The target was UPF0235 protein UU76_C0008G0013, from bacteria.

Target sequence: MRVTVFVKLKAKQEKIEKISDTELQVWLREQPVEGKANKELIKLLAKHLKVPQKNIEIISGKTSKHKILEIIM

Starting antibody Fv, with heavy (HC) and light (LC) chains each numbered sequentially: VH: QVQLQESGPGLVKPSQTLSLTCTVSGYSNIEYMVVNWIRQHPGKGLEWIGYIGALDLTNYNPSLKSRVTISRDTSKNQFSLKLSSVTAADTAVYYCARLGGEENYWGQGTLVTVSS VL: DVVMTQSPLSLPVTLGQPASISCRSSQSLLYSQGRNLLEWFQQRPGQSPRLLIYGASNRLSGVPDRFSGSGSGTDFTLKISRVEAEDVGVYYCYQYLGNRLTFGQGTKLEIK

This is the structural model for those sequences.
């Protein structure tokens, strides 16, 4: 499933909200250090979706706050 | 053992809404379960309608998207398909299924006939 | 859109002989760690489809070992080493990568 994820960094709390049928807003505590934020995004989504981290892949927007993920659920 | 069972009216009049329920038993984590709806027209192949997954993320066949709604009722272990404004072209056997990988379960299917 | 193309669409086979069904996708179905998001289903007359092969090449438990899957990326093959009477039915490939999940047109296997 392809999911669009809008990431906000430096958040007070980690949070996930559904925006639409295929879109999520995600808040991370991480600083805007590129590789670190992406790893935390995958970890948070895996936990909340109950899927292995290997089932989540960023296919577009690795350096952007607007990412497209392929998630196997 | 996981079981999926479709239920709903077998006959629907043109312009009405087709409404089906998929009842699931024996599946853990029902709130995270991905359920697909698939249909098969008489003598034809399989057509994917859409699915609902974790966080109620949904995806629909673009040719049906304007008329289809898929939903989950976790408290009843049920999934719902609604297809609005039906015509005779919507006559098919309708399946609910868990697809993708070793967790692969199909309902028995239910025939829905759209006729005046 | 990922288009799935099966060939042949009709497959008459002599009992006890091998059968081979091709499936081609318009885009690569290869996911991380060498996984292909492609499955093969069998639909016997009057029955619901059932899974035979997942991940392009992994036979589901309980499926006879005369069934095998191969291929990667865009080209996939289902083989039956020796066709039996119970193998009559329609065979579908199915992909679940991306936004639209699609079936091939189906291959009708018949004993001639």
């Amino acid at each position: 499933m392809r999911v669009t994820v809008f990431v906000k960094l430096k958040a007070k709390q980690e949070k996930i909200e559904k925006i639409s049928d295929t879109e999520l807003q995600v808040w991370l505590r991480e600083q805007p250090v590129e590789g670190k934020a992406n790893k935390e995004l995958i970890k948070l989504l895996a936990k909340h979706l109950k899927v292995p981290q290997k089932n989540i892949e960023i296919i577009s927007g690795k350096t952007s706050k607007h990412k497209i993920l392929e998630i196997i659920m | 053992q996981v079981q999926l069972q479709e239920s709903g009216p077998g006959l629907v009049k043109p312009s009405q809404t087709l409404s089906l329920t998929c009842t699931v038993s024996g599946y853990s984590n029902i709130e995270y379960m991905v359920v697909n709806w698939i249909r098969q027209h008489p003598g034809k192949g399989l057509e994917w309608i859409g699915y609902i997954g974790a966080l109620d993320l949904t995806n629909y066949n673009p040719s049906l998207k304007s008329r289809v709604t898929i939903s989950r009722d976790t408290s009843k272990n049920q999934f719902s398909l609604k297809l609005s404004s039906v015509t005779a072209a919507d006559t098919a056997v309708y399946y609910c299924a868990r697809l993708g990988g070793e967790e692969n379960y199909w309902g028995q299917g239910t025939l829905v006939t759209v006729s005046s | 859109d990922v288009v799935m193309t099966q060939s042949p669409l009709s497959l008459p086979v002599t009992l006890g002989q091998p059968a081979s069904i091709s499936c081609r996708s318009s885009q690569s179905l290869l996911y991380s760690q060498g996984r292909n998001l492609l499955e093969w289903f069998q639909q016997r007359p009057g029955q619901s489809p059932r899974l035979l092969i997942y991940g392009a090449s992994n036979r589901l438990s309980g499926v006879p070992d005369r069934f095998s899957g191969s291929g990667s990326g865009t080209d996939f093959t289902l083989k039956i080493s020796r066709v039996e009477a119970e193998d009559v039915g329609v065979y579908y490939c199915y992909q679940y990568l991306g936004n639209r999940l699609t079936f091939g047109q189906g291959t009708k296997l018949e004993i001639k």

All structures and outcomes here were computed rather than measured, so every effect on binding is a prediction.

The first trial combined HC Tyr32→Leu in CDR-H1 with LC Tyr31→Gln in CDR-L1. HC Tyr32 had rested against target Lys50, while LC Tyr31 had packed against target Asn55, Glu57, Glu70 and Ile72 and hydrogen-bonded to the backbone of Asn55, Glu57 and Glu70. The pair was a far poorer predicted binder than the starting design. HC Leu32 touched target Leu49 and Lys50, but LC Gln31 only grazed Glu57. Losing the broad aromatic contact was the likelier cause, although the mutations were not separated.

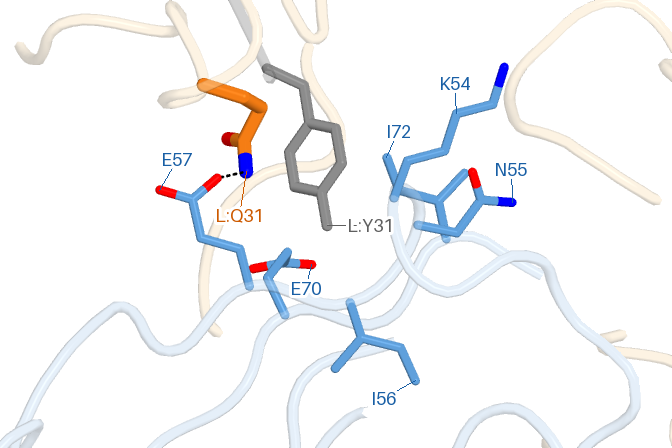
LC Tyr31→Gln near target Asn55, Glu57, Glu70 and Ile72, with the old side chain in gray, the new one in orange and target residues in blue. In every panel, a dashed line is a polar contact in that particular model; the description keeps to bonds found in a majority of the models.

Trial 2 made HC Leu57→Ile in CDR-H2, where the leucine lay against target Met1, Thr22 and Leu24. The modelled interface deteriorated sharply. Isoleucine kept those partners and added Val3 and Asp21, but HC Ala54 moved off target Leu49 and HC Thr58 stopped packing against Asp21. Branching closer to the backbone may have unsettled the loop.

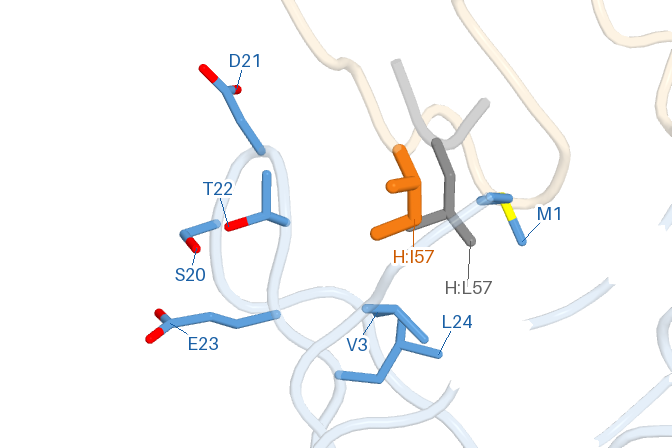
HC Leu57→Ile among target Met1, Val3, Asp21, Thr22 and Leu24.

Next came LC Tyr96→Trp in CDR-L3, at a residue that only brushed target Ile72. This was expected to reduce affinity greatly. Tryptophan packed against Ile72 and CDR-H2 picked up contacts, but LC Tyr31 lost its packing with target Asn55, as did HC Ala54 with Leu49. The larger ring probably shifted how the Fv sat.

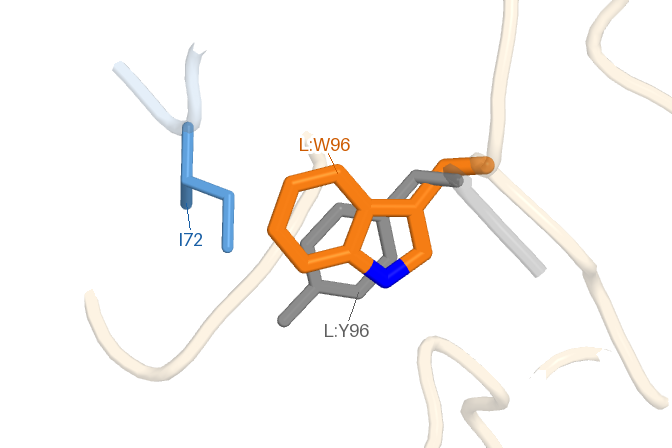
LC Tyr96→Trp beside target Ile72.

In trial 4, LC Gln33→Asn shortened a CDR-L1 side chain that made marginal contact with target Lys54. The result was a much poorer predicted binder. Asparagine hardly reached Lys54 or Asn55, and nearby LC Arg35 lost its hydrogen bonds to Asn55 and the Lys54 backbone. Gln33 may have mattered through the shape of its loop.

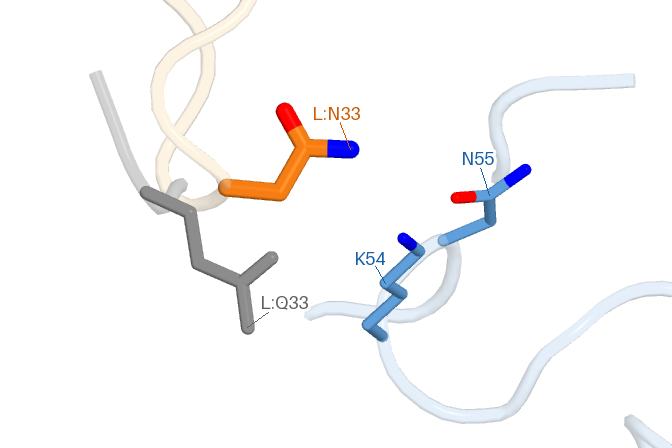
LC Gln33→Asn near target Lys54 and Asn55.

Trial 5 paired HC Leu57→Phe, at the contact with target Met1, Thr22 and Leu24, with LC Tyr96→Ala, at the edge of target Ile72. Together they were expected to reduce affinity severely. Phenylalanine gained Val3, Lys18 and Asp21 but left Thr22, and alanine had no lasting contact. HC Thr58 lost its backbone hydrogen bond and packing with target Asp21, and HC Leu55 left Leu24. Crowding in CDR-H2 or a gap where the tyrosine had been could each have contributed.

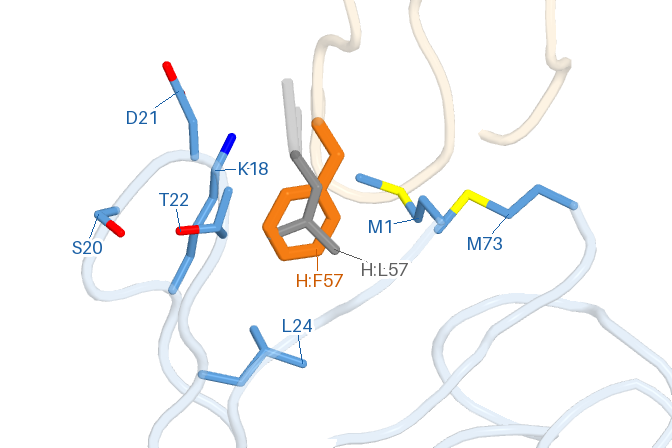
HC Leu57→Phe with target Met1, Lys18, Asp21, Thr22 and Leu24.

HC Tyr51→Arg, in trial 6, replaced a CDR-H2 ring that leaned on target Met1. The modelled interface improved, and this became the best design so far. Arginine still packed against Met1, as its long aliphatic stem allows, while HC Thr58 lost a hydrogen bond to target Asp21. These contacts did not explain the gain.

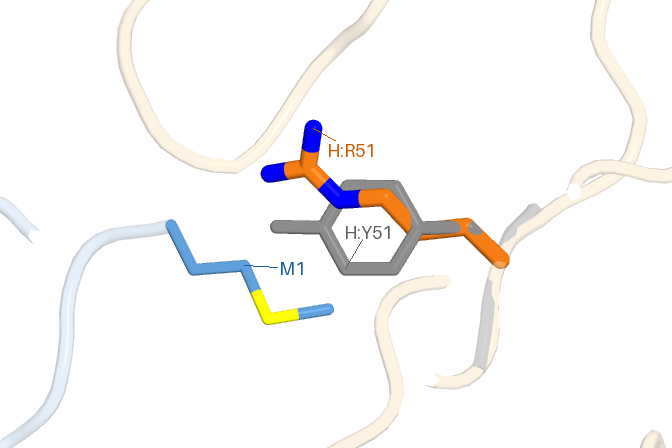
HC Tyr51→Arg next to target Met1.

On that background, trial 7 introduced LC Gly98→Arg in CDR-L3, where the glycine backbone hydrogen-bonded to target Glu70. It was a poorer predicted binder. That bond disappeared, the new arginine sat close to target Arg2, and HC Arg98 lost its hydrogen bond to the backbone of target Met73. Charge repulsion and the loss of glycine's backbone freedom probably outweighed new CDR-L1 contacts with Lys54.

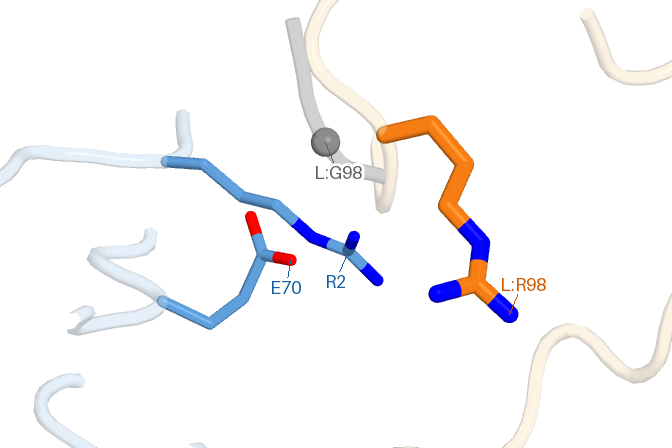
LC Gly98→Arg near target Arg2 and Glu70.

Trial 8 tested LC Tyr31→Arg. In the best design so far, this tyrosine covered target Glu57, Glu70 and Ile72 and retained its hydrogen bonds to the target backbone. Predicted affinity was about unchanged, and the mutation was not kept. Arginine formed a salt bridge with Glu70 but also approached target Arg2, while LC Arg35 lost its hydrogen bonds and LC Leu97 left Glu70. The salt bridge seemingly just offset these costs.

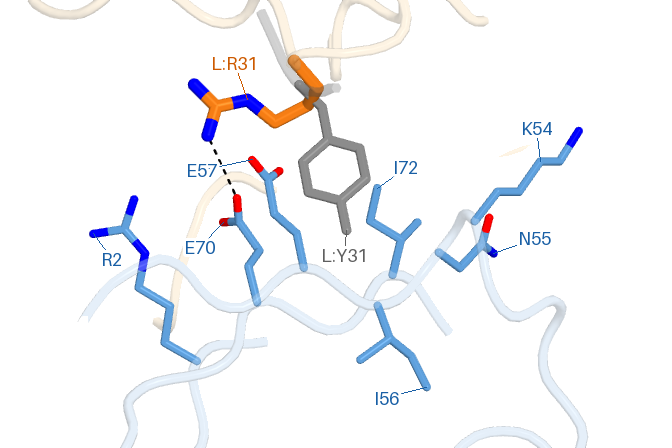
LC Tyr31→Arg among target Arg2, Glu57, Glu70 and Ile72.

LC Tyr31→Phe followed, removing only the hydroxyl from that same ring over target Glu57, Glu70 and Ile72. This was expected to enhance affinity, and it joined HC Arg51 in the best design so far. Phenylalanine gave up the hydrogen bonds but packed against Asn55, Glu57, Glu70 and Ile72, and LC Ser32 bonded to the target Lys54 backbone. The ring thus appeared to matter more than the hydroxyl, whose bonds may not have repaid the cost of shedding water.

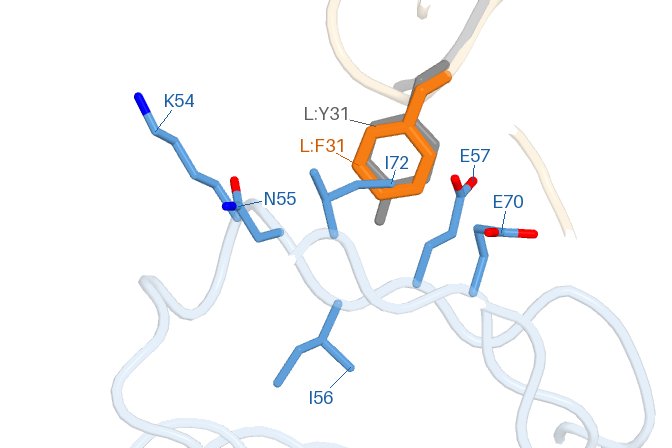
LC Tyr31→Phe with target Asn55, Glu57, Glu70 and Ile72.

Trial 10 changed CDR-L3 with LC Leu97→Lys and LC Asn99→Gly. The leucine had packed against target Glu70, and the asparagine had lain against target Arg2 and hydrogen-bonded to its backbone. The modelled interface deteriorated. Lysine scarcely met Glu70 despite their opposite charges, and glycine kept little contact with Arg2. Either loss could have been responsible.

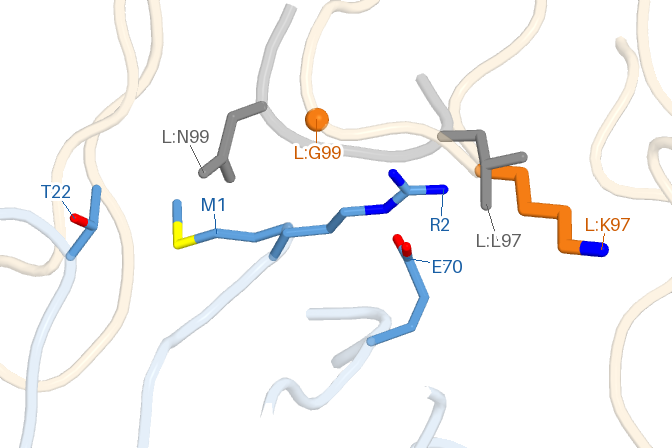
LC Asn99→Gly and LC Leu97→Lys near target Arg2 and Glu70.

Trial 11 made HC Thr58→Ile in CDR-H2, where threonine packed against target Asp21 and shared a backbone-to-backbone hydrogen bond with it. The design was neither a better nor a poorer predicted binder and was set aside. Isoleucine preserved both interactions, plausibly because it branches like threonine and the bond needs no side chain. HC Asn59 gained target Met1, while HC Tyr32 lost its contact with Leu49.

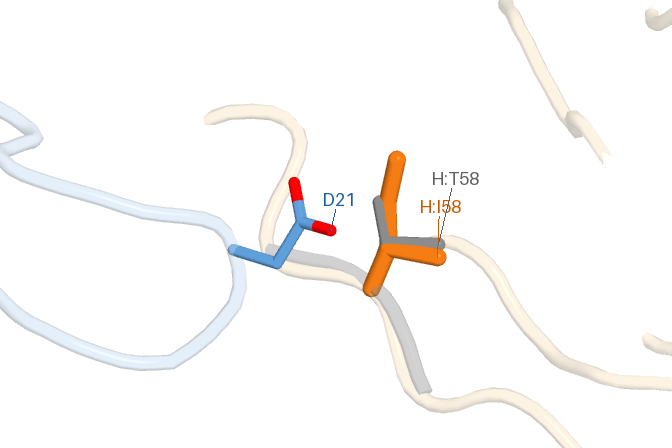
HC Thr58→Ile beside target Asp21.

HC Gly53→Ala then added a methyl group at a CDR-H2 position just within reach of target Met1 and Met73. The modelled interface held about steady, and glycine stayed. Alanine packed against both methionines, but LC Ser32 lost its bond to target Lys54. There seemed to be room for a methyl but little reward for it.

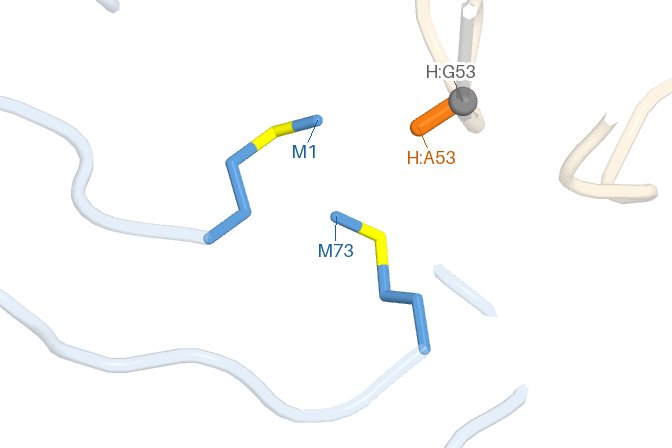
HC Gly53→Ala with target Met1 and Met73.

Trial 13 combined HC Thr58→Ile, at the contact with target Asp21, with LC Leu101→Pro, at a CDR-L3 position with no consistent target contact. The pair was a better predicted binder, and both mutations entered the best design so far. Isoleucine again held Asp21, and proline stayed off the target. LC Ser32 lost its bond to target Lys54, and LC Arg35 moved away from that residue's like charge. Since Ile58 alone had been neutral, the gain probably came from proline or the combination, perhaps through a stiffer CDR-L3.

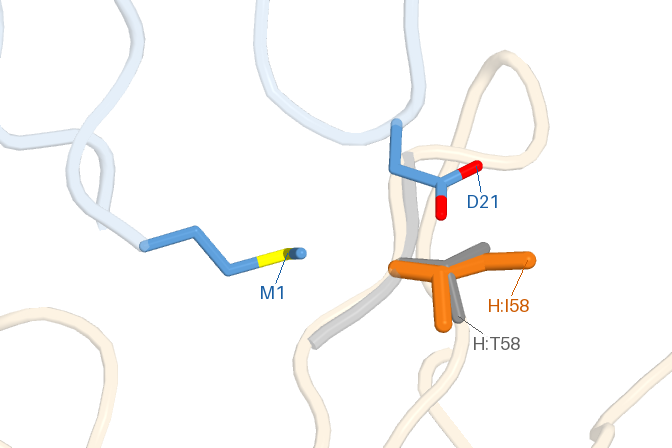
HC Thr58→Ile near target Met1 and Asp21.

In trial 14, HC Tyr32→Thr removed a ring that lay against target Leu49 and Lys50. Little change in affinity was expected, and tyrosine was retained. Threonine touched only Lys50, suggesting that a large side chain was dispensable here and that LC Gln31 was the likelier problem in the first trial.

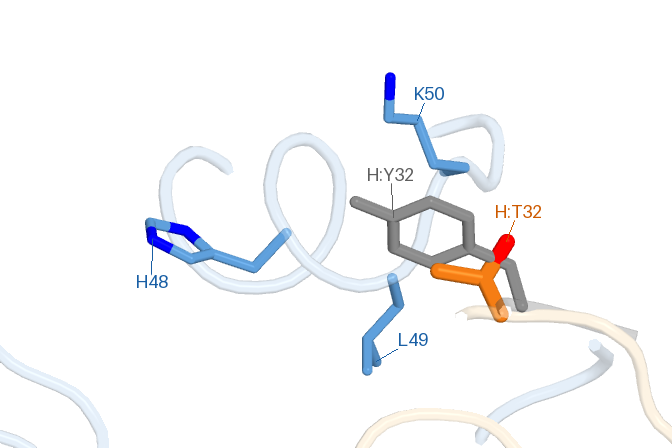
HC Tyr32→Thr beside target Leu49 and Lys50.

Trial 15 introduced LC Ser32→Pro in CDR-L1, where serine now only skimmed target Lys54 and Glu57. The modelled interface was essentially no better or worse, so the mutation was not adopted. Proline packed against Glu57, a contact apparently too peripheral to matter.

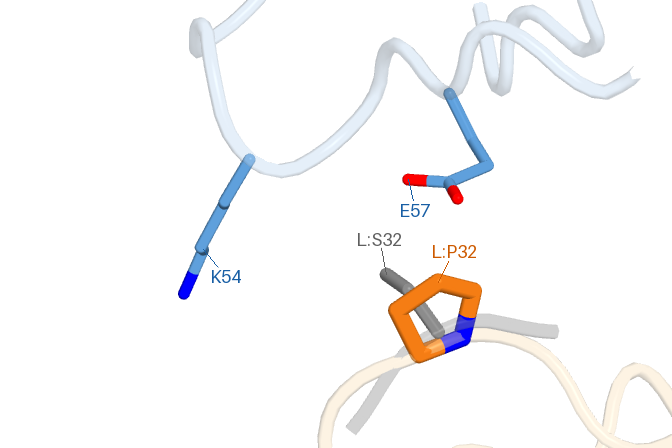
LC Ser32→Pro near target Lys54 and Glu57.

The best design overall came from trial 13 and carried HC Tyr51→Arg, HC Thr58→Ile, LC Tyr31→Phe and LC Leu101→Pro. It was a far better predicted binder than the start, with a confidently modelled interface.

Final sequence: VH: QVQLQESGPGLVKPSQTLSLTCTVSGYSNIEYMVVNWIRQHPGKGLEWIGRIGALDLINYNPSLKSRVTISRDTSKNQFSLKLSSVTAADTAVYYCARLGGEENYWGQGTLVTVSS VL: DVVMTQSPLSLPVTLGQPASISCRSSQSLLFSQGRNLLEWFQQRPGQSPRLLIYGASNRLSGVPDRFSGSGSGTDFTLKISRVEAEDVGVYYCYQYLGNRPTFGQGTKLEIK

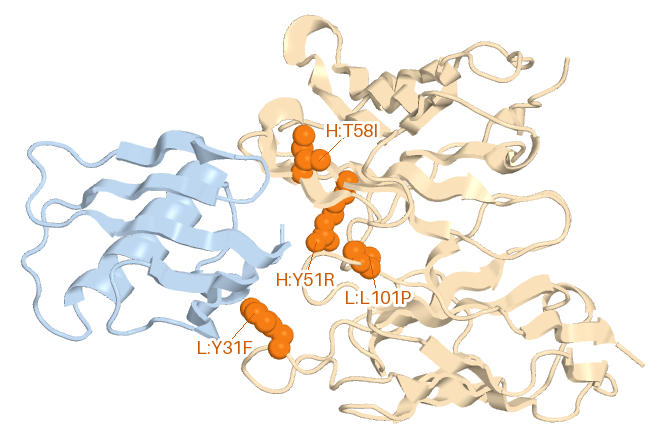
The whole final complex, with the target in pale blue, the binder in pale orange and side chains that differ from the start as orange spheres.

The predictions favored a binder that held this target on two patches. On one, CDR-H2 supplied hydrophobic packing, with HC Ala54, Leu55 and Leu57 covering target Met1, Val3, Leu24 and Leu49 between them, backed by backbone hydrogen bonds from HC Asp56 to Lys18 and HC Ile58 to Asp21. Leucine was preferred at HC 57 and arginine at HC 51. On the other, target Asn55, Glu57, Glu70 and Ile72 were best served by a nonpolar ring, phenylalanine, at LC 31. Around it, the models favored LC Gln33, Tyr96 and Gly98, the Leu97 and Asn99 pair, and Pro101 together with HC Ile58. HC 32, HC 53 and LC 32 tolerated the substitutions tried. The changes to avoid were extra bulk at LC 96, altered branching at HC 57, a shorter side chain at LC 33, and a positive charge at LC 98 facing target Arg2.